# Mutating a helical minibinder against a bacterial ANTAR domain-containing protein

Target, a bacterial ANTAR domain-containing protein: MTDIQDQRDQLETRLARADAVLKLLASANGIDVETLQSVALDASDHVQEARQLCQLLASSQQKGPALSRRPHDHMTVRVFQRPPAAL

Starting 92-residue minibinder: MDEEILEEIIKALTEFKETVKEIKKEDDPDIRDFLELLTNIVYQLDEIIIKIRKNGDSEKNLEALLPILIQFLEILKEFKEIIKNSRRRRRS

Computed backbone of the complex, before any changes:
């Protein structure tokens, strides 16, 4: 189980995307205001998602993955992790 | 007017950079890359603020960007708290 590693990868991806979008804003000239706002809000959303991932990682540091006791449907399984049954 | 708000944003970004610098001194490899990305984001915000203060043609852009810069500050302050709480948990 690599949930912690996957969440770390997502955190880094979100921050890298925010960095790239903010770089575009720093170089922007003459862009229409609505587009500028949309791009800036998109960067802000990435940073906010990274913040939530960071909070999850900080609060759920447990040694090793639990031996799937399967608390599902609730807080610990709110992370997506049901394989689709369409096989 | 807008200058007072920008000055507060600059002050808060400087404080954020100092906090990240202090956390980096612990040389924790688990968070090193993550702190580098946060630092880059703050530098990009600095560049945006410099551009707003120096250049015209940007009155519409200034009005559009200012509230979003404030939102970035709020999110960054929350990041700082999460990192500080994570260190405190490790200590106890």
């Amino acid at each position: 189980m690599t949930d912690i590693q996957d969440q770390r990868d997502q955190l880094e991806t979100r921050l890298a995307r925010a960095d790239a979008v903010l770089k575009l804003l720093a170089s922007a000239n003459g862009i229409d205001v609505e587009t500028l706002q949309s791009v800036a809000l998109d960067a802000s959303d990435h940073v906010q998602e990274a913040r939530q991932l960071c909070q999850l990682l900080a609060s759920s540091q447990q040694k090793g993955p639990a031996l799937s006791r399967r608390p599902h449907d609730h807080m610990t399984v709110r992370v997506f992790q049901r394989p689709p049954a369409a096989l | 007017m807008d200058e007072e708000i920008l000055e507060e944003i600059i002050k808060a970004l400087t404080e954020f950079k100092e906090t990240v610098k202090e956390i980096k001194k612990e040389d924790d490899p688990d968070i090193r890359d993550f702190l580098e990305l946060l630092t880059n984001i703050v530098y990009q915000l600095d560049e945006i603020i410099i551009k707003i203060r120096k250049n015209g043609d940007s009155e519409k852009n200034l009005e559009a960007l200012l509230p979003i810069l404030i939102q970035f500050l709020e999110i960054l302050k929350e990041f700082k708290e999460i990192i500080k709480n994570s260190r405190r948990r490790r200590r106890s």

The site is a largely helical surface. Binder helix 2 lies along the target's Leu11 to Ala26, and helix 3 along its Val33 to Gln55, covering nonpolar side chains interspersed with charged ones such as Asp19 and Arg51.

All structures, and all judgments of whether binding rises, falls or holds, are computed rather than measured. Each variant is made from the incumbent, the best design so far, and every mutation is in the binder.

## 1. Ile41Leu and Ile48Trp

Applied to this binder, Ile41Leu and Ile48Trp are predicted to be strongly detrimental to binding. In the incumbent's helix 2, Ile41 meets target Leu15 and Asp19, while Ile48 rests against target Leu22, Leu25 and Ala26. The variant has no reliable placement. Tryptophan may be too bulky, but its effect cannot be separated from leucine's.

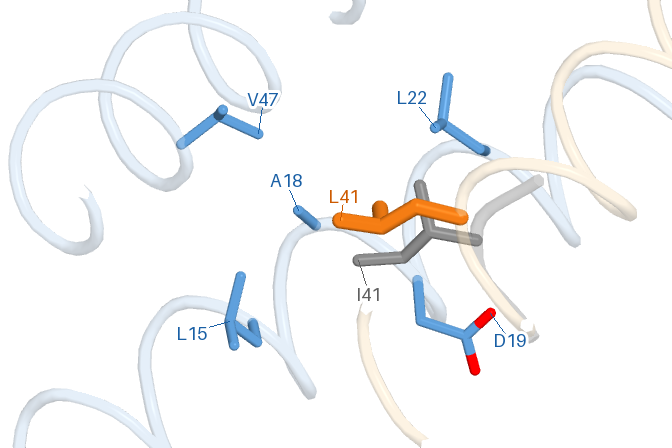
Ile41Leu beside target Leu15, Ala18 and Asp19, with the old side chain gray, the new one orange and target residues blue. Here and below, any dashes link polar atoms that lie close in one sampled model; a bond that most other predictions lack is treated as absent in the text.

## 2. Ile41Val, Ala64Leu and Leu65Phe

For the variant with Ile41Val, Ala64Leu and Leu65Phe, the computed result is a loss in binding. The larger helix 3 residues reach further: Leu64 adds target Leu36, and Phe65 adds target Leu25 and Ala40. However, the shorter Val41 loses target Leu15, and binder Glu78 loses its salt bridge to target Arg51. The added nonpolar contact apparently does not compensate.

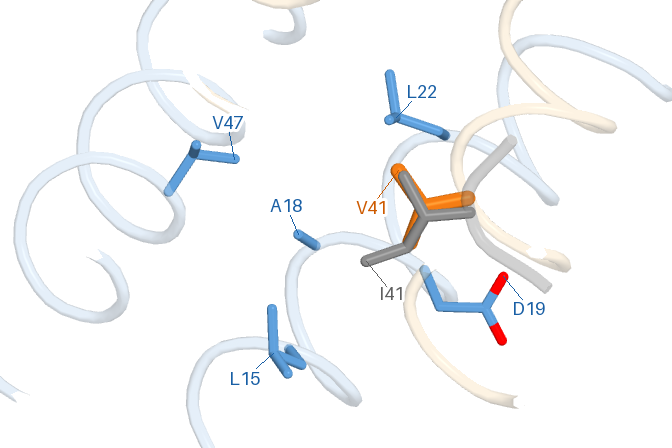
Ile41Val near target Leu15, Ala18 and Asp19.

## 3. Phe79Glu and Ile82Tyr

With Phe79Glu and Ile82Tyr, predicted affinity decreases. In helix 3, Glu79 forms a salt bridge with target Arg8 and still touches Cys54, but gives up the ring's contact with target Ala50 and Arg51. Tyr82 leaves target Cys54 and Gln55 for Arg8, Leu57 and Gln61, and binder Asp30 loses its backbone hydrogen bond to target Arg8. The ion pair may be a poor trade for nonpolar packing.

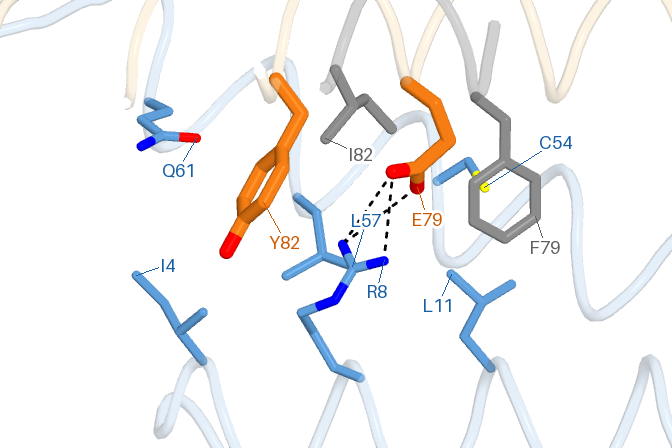
Ile82Tyr and Phe79Glu near target Arg8, Cys54, Leu57 and Gln61, with the old binder laid onto the new pose.

## 4. Phe34Leu, Ile82Arg and Ser86Asp

Compared with the incumbent, the binder carrying Phe34Leu, Ile82Arg and Ser86Asp shows a large loss of predicted affinity. Binder Phe34 spans target Leu11, Leu15 and Cys54, and binder Ile82 also touches Cys54, whereas Ser86 has no steady partner. No dependable complex emerges, perhaps because a smaller side chain and a charged one weaken the same nonpolar patch.

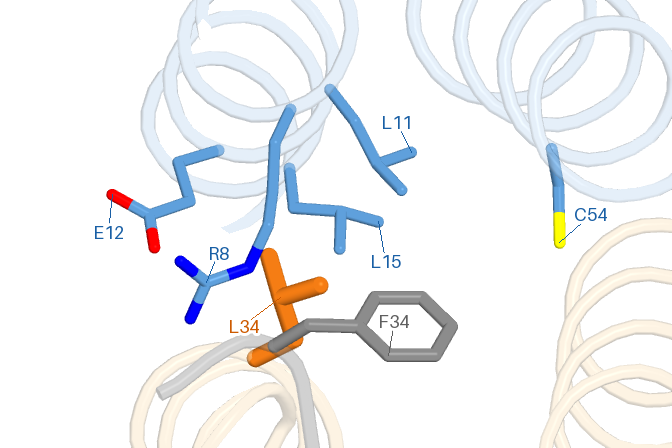
Phe34Leu among target Leu11, Leu15 and Cys54.

## 5. Leu37Met, Leu65Trp and Phe79Asp

Leu37Met, Leu65Trp and Phe79Asp together are predicted to harm binding severely, leaving its geometry uncertain. The original residues cover target Glu12, Leu15 and Ala16 (from Leu37), Leu36 (from Leu65), and Ala50, Arg51 and Cys54 (from Phe79). Like glutamate, aspartate at 79 would replace a broad nonpolar face with a charge, though the other mutations may contribute.

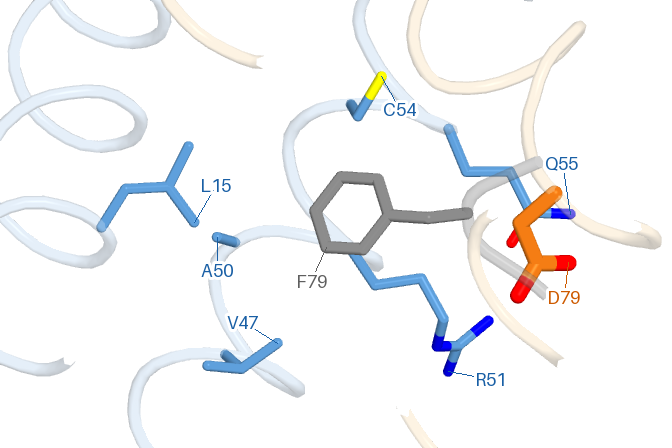
Phe79Asp near target Ala50, Arg51 and Cys54, laid onto the earlier design's pose.

## 6. Leu37Phe, Leu38Phe and Glu78Lys

Modelled binding of the Leu37Phe, Leu38Phe and Glu78Lys variant falls far below the incumbent's, with no trustworthy pose. The original leucines share target Leu15, where rings could cause crowding. Lys78 would also turn a salt bridge with target Arg51 into a meeting of positive charges.

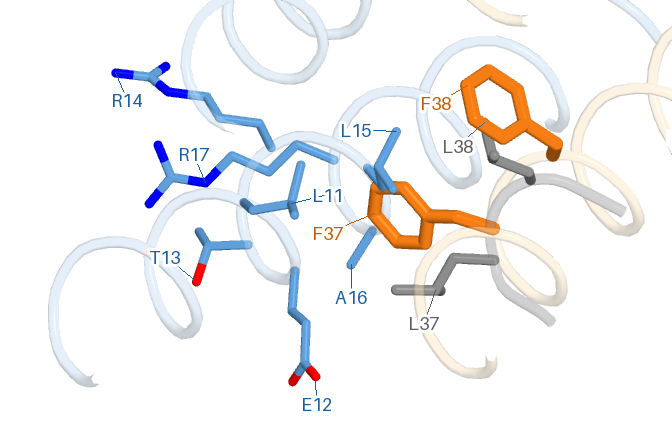
Leu37Phe and Leu38Phe near target Glu12, Leu15 and Ala16, laid onto the earlier design's pose.

## 7. Ile48Arg and Lys51His

With Ile48Arg and Lys51His, affinity is expected to drop sharply, and no clear binding mode is found. Arginine would bring charge to the target's nonpolar Leu22, Leu25 and Ala26. Histidine may be too short to reproduce lysine's hydrogen bonds to the backbone of target Ala26, Ser27 and Ala28.

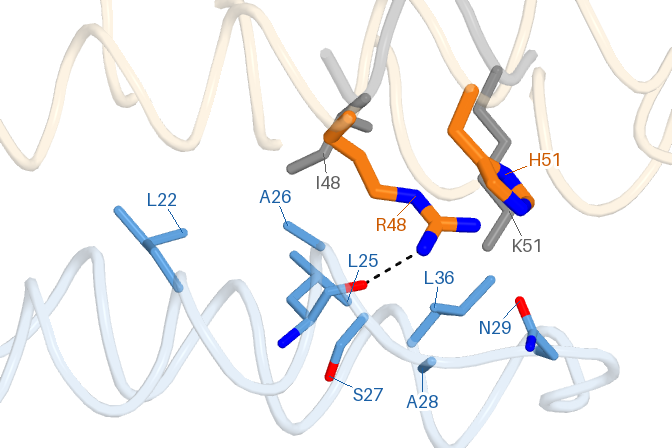
Ile48Arg and Lys51His beside target Leu22, Leu25, Ala26, Ser27 and Ala28.

## 8. Leu38Tyr, Leu65Glu and Phe72Ser

The binder carrying Leu38Tyr, Leu65Glu and Phe72Ser shows far lower predicted affinity and cannot be placed reliably. In the incumbent, Leu38 touches target Leu15, Leu65 touches target Leu36, and Phe72 covers target Leu22, Ala43, Ser44 and Val47. Each replacement is more polar, which plausibly suits these mostly nonpolar partners poorly.

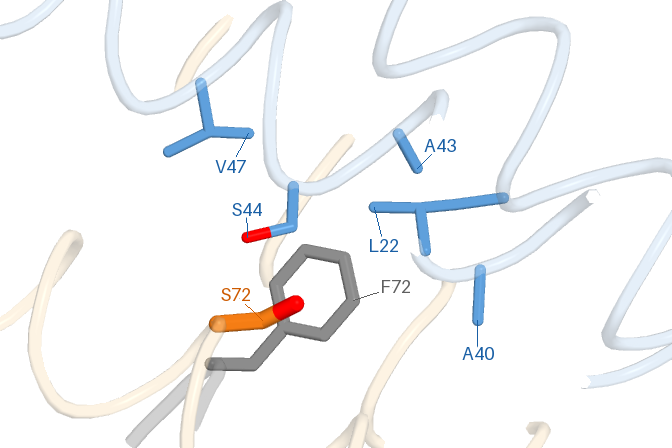
Phe72Ser facing target Leu22, Ala43, Ser44 and Val47.

## 9. Glu8Leu, Asp30Ser and Lys60Glu

Applied together, Glu8Leu, Asp30Ser and Lys60Glu are predicted to benefit binding. Position 8, in helix 1, has no steady target contact before or after. In the loop, Ser30 preserves the backbone hydrogen bond to target Arg8, while Glu60 in helix 3 only grazes target Val33 and Gln37, where lysine lay against Val33.

Elsewhere, binder Phe34 gains target Arg8 and Glu12, binder Gln71 gains target Val47, and binder Leu38 and Ile41 lose target Leu15. Binder Asp33 no longer sits close to target Glu12, so reduced repulsion may help, but no single mutation can be credited. All three are carried forward in the new incumbent.

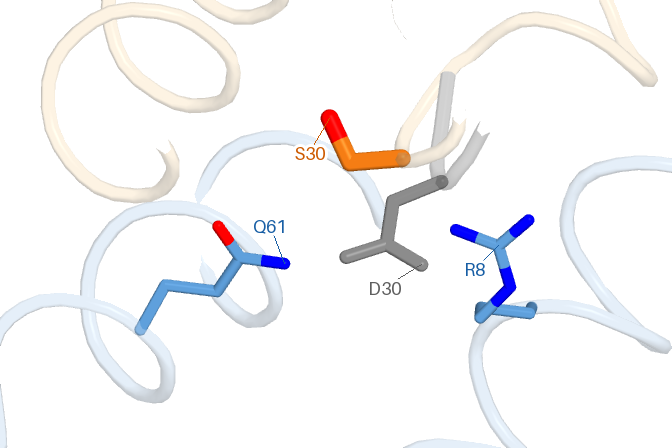
Asp30Ser with target Arg8 and Gln61.

## 10. Asp57Ala, Ile75Gln and Glu78Arg

For Asp57Ala, Ile75Gln and Glu78Arg, the computed result is a large loss against the new incumbent, without a credible pose. Loop residue Asp57 has no regular partner, but Ile75 lies against target Ala50 and Arg51, and Glu78 now meets target Cys54 and Gln55. Reduced nonpolar packing and a positive charge near target Arg51 are both plausible causes.

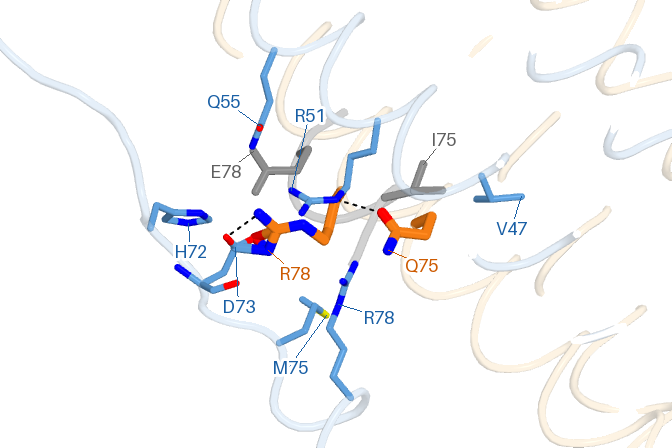
Glu78Arg and Ile75Gln near target Val47, Arg51 and Gln55.

## 11. Asp33Asn, Lys51Asp and Glu81Ala

With Asp33Asn, Lys51Asp and Glu81Ala, predicted affinity falls steeply and docking is uncertain. Asparagine removes the charge behind the incumbent's salt bridge from Asp33 to target Arg8. Aspartate cannot donate hydrogen bonds as Lys51 does to the backbone of target Ala26 and Ala28. Binder Glu81 only brushes target Ala58, making it a less likely cause.

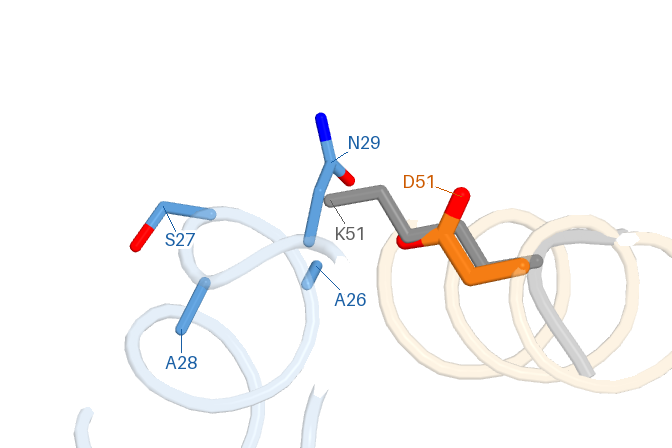
Lys51Asp beside target Ala26, Ser27, Ala28 and Asn29.

## 12. Ile48Val, Ala64Gln and Ile68Val

Relative to the incumbent, the binder carrying Ile48Val, Ala64Gln and Ile68Val loses predicted affinity. Val48 keeps target Leu25 and Ala26 but not Leu22. Val68 hardly reaches target Ala40, whereas isoleucine covered Ala40 and Ser44. Gln64 adds target Leu36, but binder Gln44 loses its hydrogen bond to target Asp19. The shorter valines appear to underfill the interface.

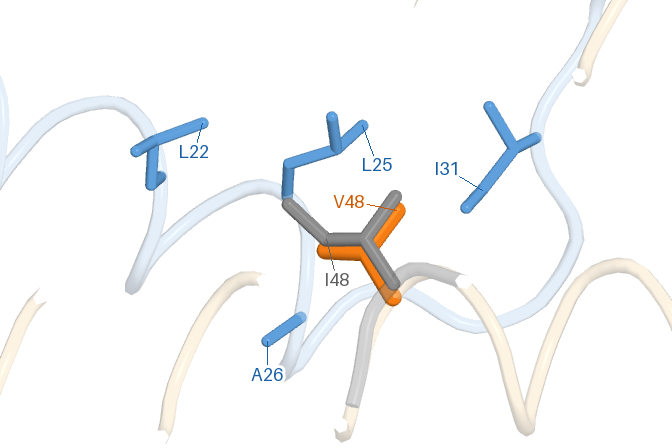
Ile48Val against target Leu22, Leu25 and Ala26.

## 13. Leu45His and Ile82Arg

Leu45His and Ile82Arg are predicted to be highly detrimental to binding, and the model settles on no convincing complex. In the incumbent, Leu45 contacts target Leu22, and Ile82 now contacts target Leu57 and Ala58. These nonpolar partners probably offer little to a polar ring or a charged group.

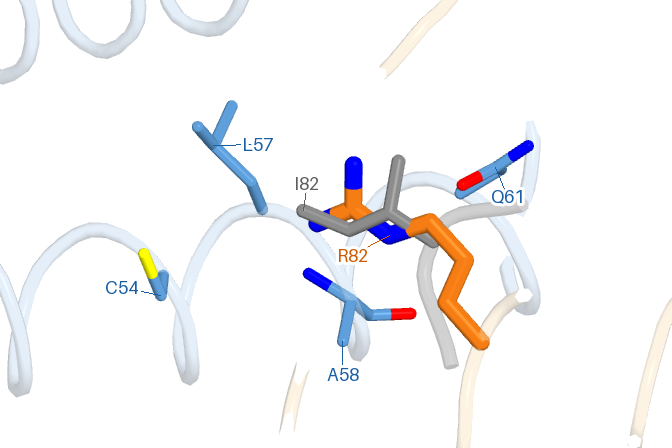
Ile82Arg near target Cys54, Leu57, Ala58 and Gln61.

## 14. Leu45Val and Glu81Asp

Computed binding of the Leu45Val and Glu81Asp variant is much weaker, with no dependable pose. Valine may fall short of target Leu22, and both replacements favor helices less than the originals. With binder Glu81 only skimming target Ala58, the contacts do not fully explain so large a loss.

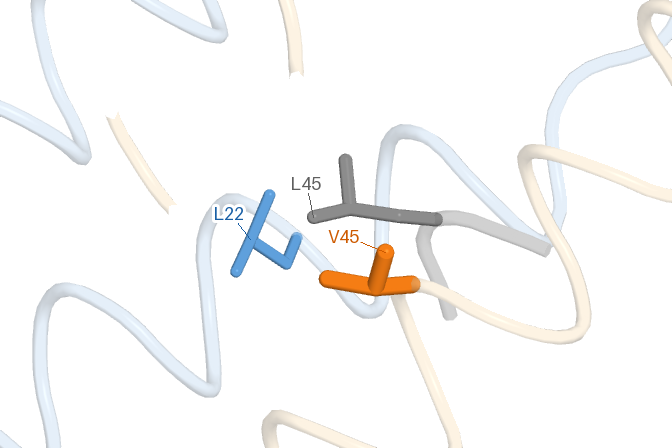
Leu45Val facing target Leu22.

## 15. Leu37Lys and Leu45Met

With Leu37Lys and Leu45Met, affinity is expected to decrease greatly, and the binder's position is unresolved. Lysine could in principle pair with target Glu12, but it removes leucine's branched surface from target Leu15 and Ala16. Methionine keeps position 45 nonpolar, though it may fit target Leu22 differently.

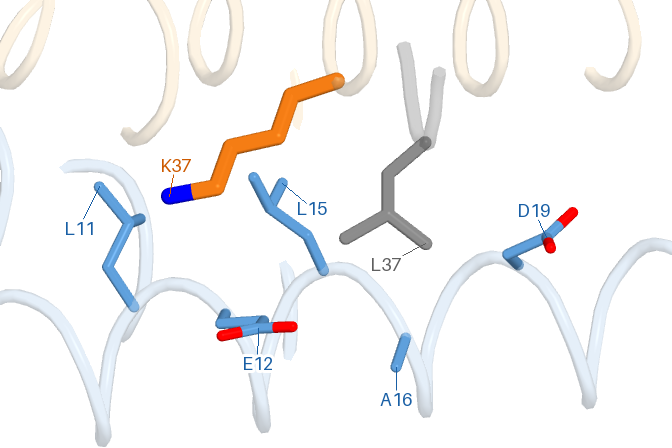
Leu37Lys near target Glu12, Leu15 and Ala16, laid onto the earlier design's pose.

## 16. Ile68Leu, Glu78Arg and Glu81Arg

The binder carrying Ile68Leu, Glu78Arg and Glu81Arg shows a large predicted loss of affinity and no reliable placement. Leucine changes the branching of the side chain facing target Ala40 and Ser44. The arginines reverse charges along helix 3, and repulsion from target Arg51 would fit all the variants with a basic residue at 78.

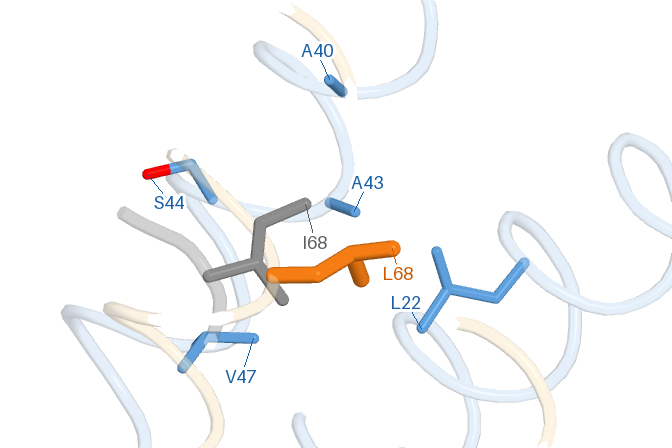
Ile68Leu near target Ala40, Ala43 and Ser44, laid onto the earlier design's pose.

## 17. Phe72Ile and Glu78Asp

Applied to the incumbent, Phe72Ile and Glu78Asp are predicted to improve binding. The mutated helix 3 positions themselves touch less: Ile72 only grazes target Val47, the ring's remaining partner, and Asp78 keeps target Cys54 but not Gln55. Binder Phe79 also loses target Leu11, while binder Ile41 gains target Leu15 and Ala18.

Smaller side chains that remain nonpolar and acidic, respectively, may let helix 2 seat better, although neither is tested alone. Both are carried forward in the new incumbent.

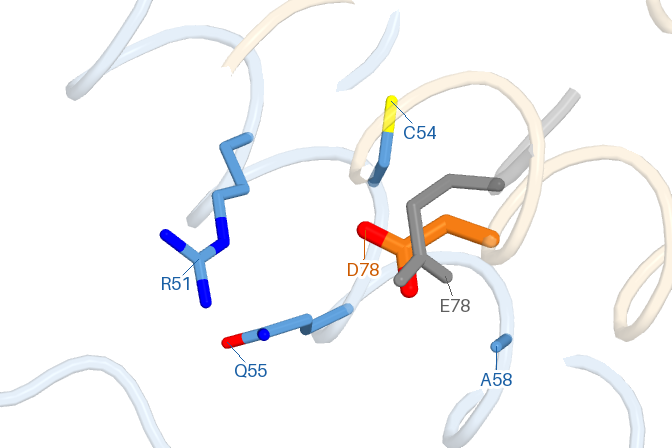
Glu78Asp near target Arg51, Cys54 and Gln55.

## 18. Ile48Phe, Ile68Lys and Glu74Gln

For Ile48Phe, Ile68Lys and Glu74Gln, the modelled result is a large loss in binding, with no well-defined complex. Phenylalanine may crowd target Leu22, Leu25 and Ala26, and lysine puts charge where isoleucine covers target Ala40 and Ser44. Glutamine removes a negative charge beside target Arg51. Any of these could contribute.

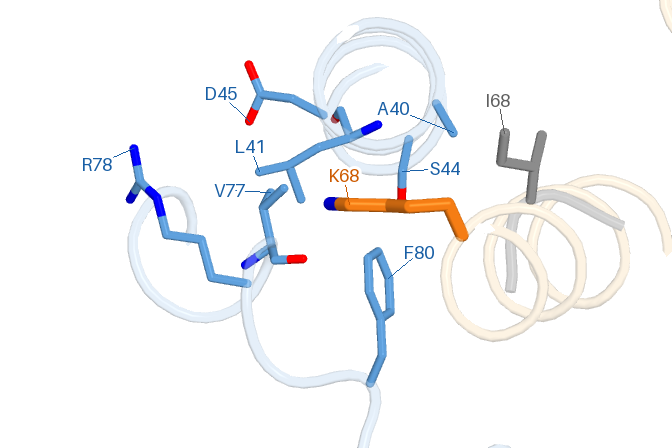
Ile68Lys near target Ala40, Leu41 and Ser44, laid onto the earlier design's pose.

## 19. Ile41Leu and Lys84Glu

With Ile41Leu and Lys84Glu, predicted affinity decreases sharply. Leu41 retains target Ala18 and Asp19 but loses Leu15, and binder Gln44 loses its hydrogen bond to target Asp19. Position 84 has no steady target contact in either form. This points toward isoleucine's shape at 41, though an indirect effect of the charge reversal is possible.

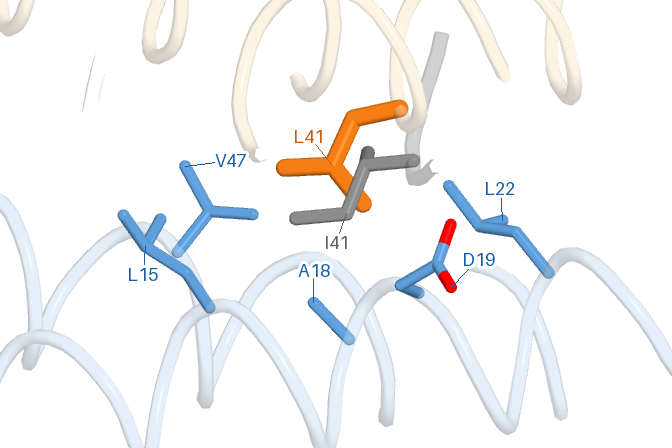
Ile41Leu among target Leu15, Ala18, Asp19 and Leu22.

## The resulting design

The best design is variant 17, which carries Glu8Leu, Asp30Ser, Lys60Glu, Phe72Ile and Glu78Asp. It is predicted to bind far better than the starting design, and its interface is modelled with confidence.

Final sequence: MDEEILELIIKALTEFKETVKEIKKEDDPSIRDFLELLTNIVYQLDEIIIKIRKNGDSEENLEALLPILIQILEILKDFKEIIKNSRRRRRS

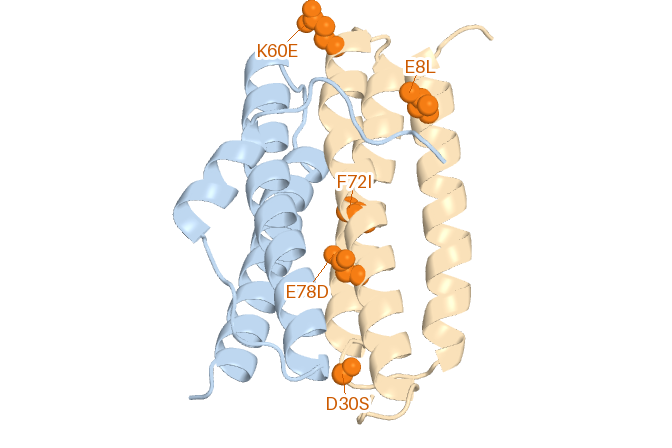
The final complex, with the target pale blue, the binder pale orange and side chains that differ from the start as orange spheres.

## What this target wants from a binder

On binder helix 2, the predictions favor a closely fitted nonpolar stripe: Phe34 and Leu37 around target Leu15, Ile41 against target Leu15 and Ala18, and Leu45 and Ile48 at target Leu22. Polar anchors accompany it, with Ser30 making a backbone hydrogen bond to target Arg8, Gln44 bonding to target Asp19, and Lys51 to the backbone of target Ala26 and Ala28.

On helix 3, they favor nonpolar Ile68, Ile75, Phe79 and Ile82 along the target surface from Ala40 to Ala58, with acidic residues at 74 and 78, near target Arg51 and Cys54. Position 72 needs no ring, at least alongside Asp78. Binder Gln71 and Asn85 add hydrogen bonds to the target's Gln48 backbone and Gln62, respectively.

The predictions disfavor charged or polar replacements at the nonpolar positions, basic residues at 78, and even conservative changes at 41, 45, 48 and 68. Because mutations always come in groups, these preferences are inferences from recurring patterns rather than isolated effects.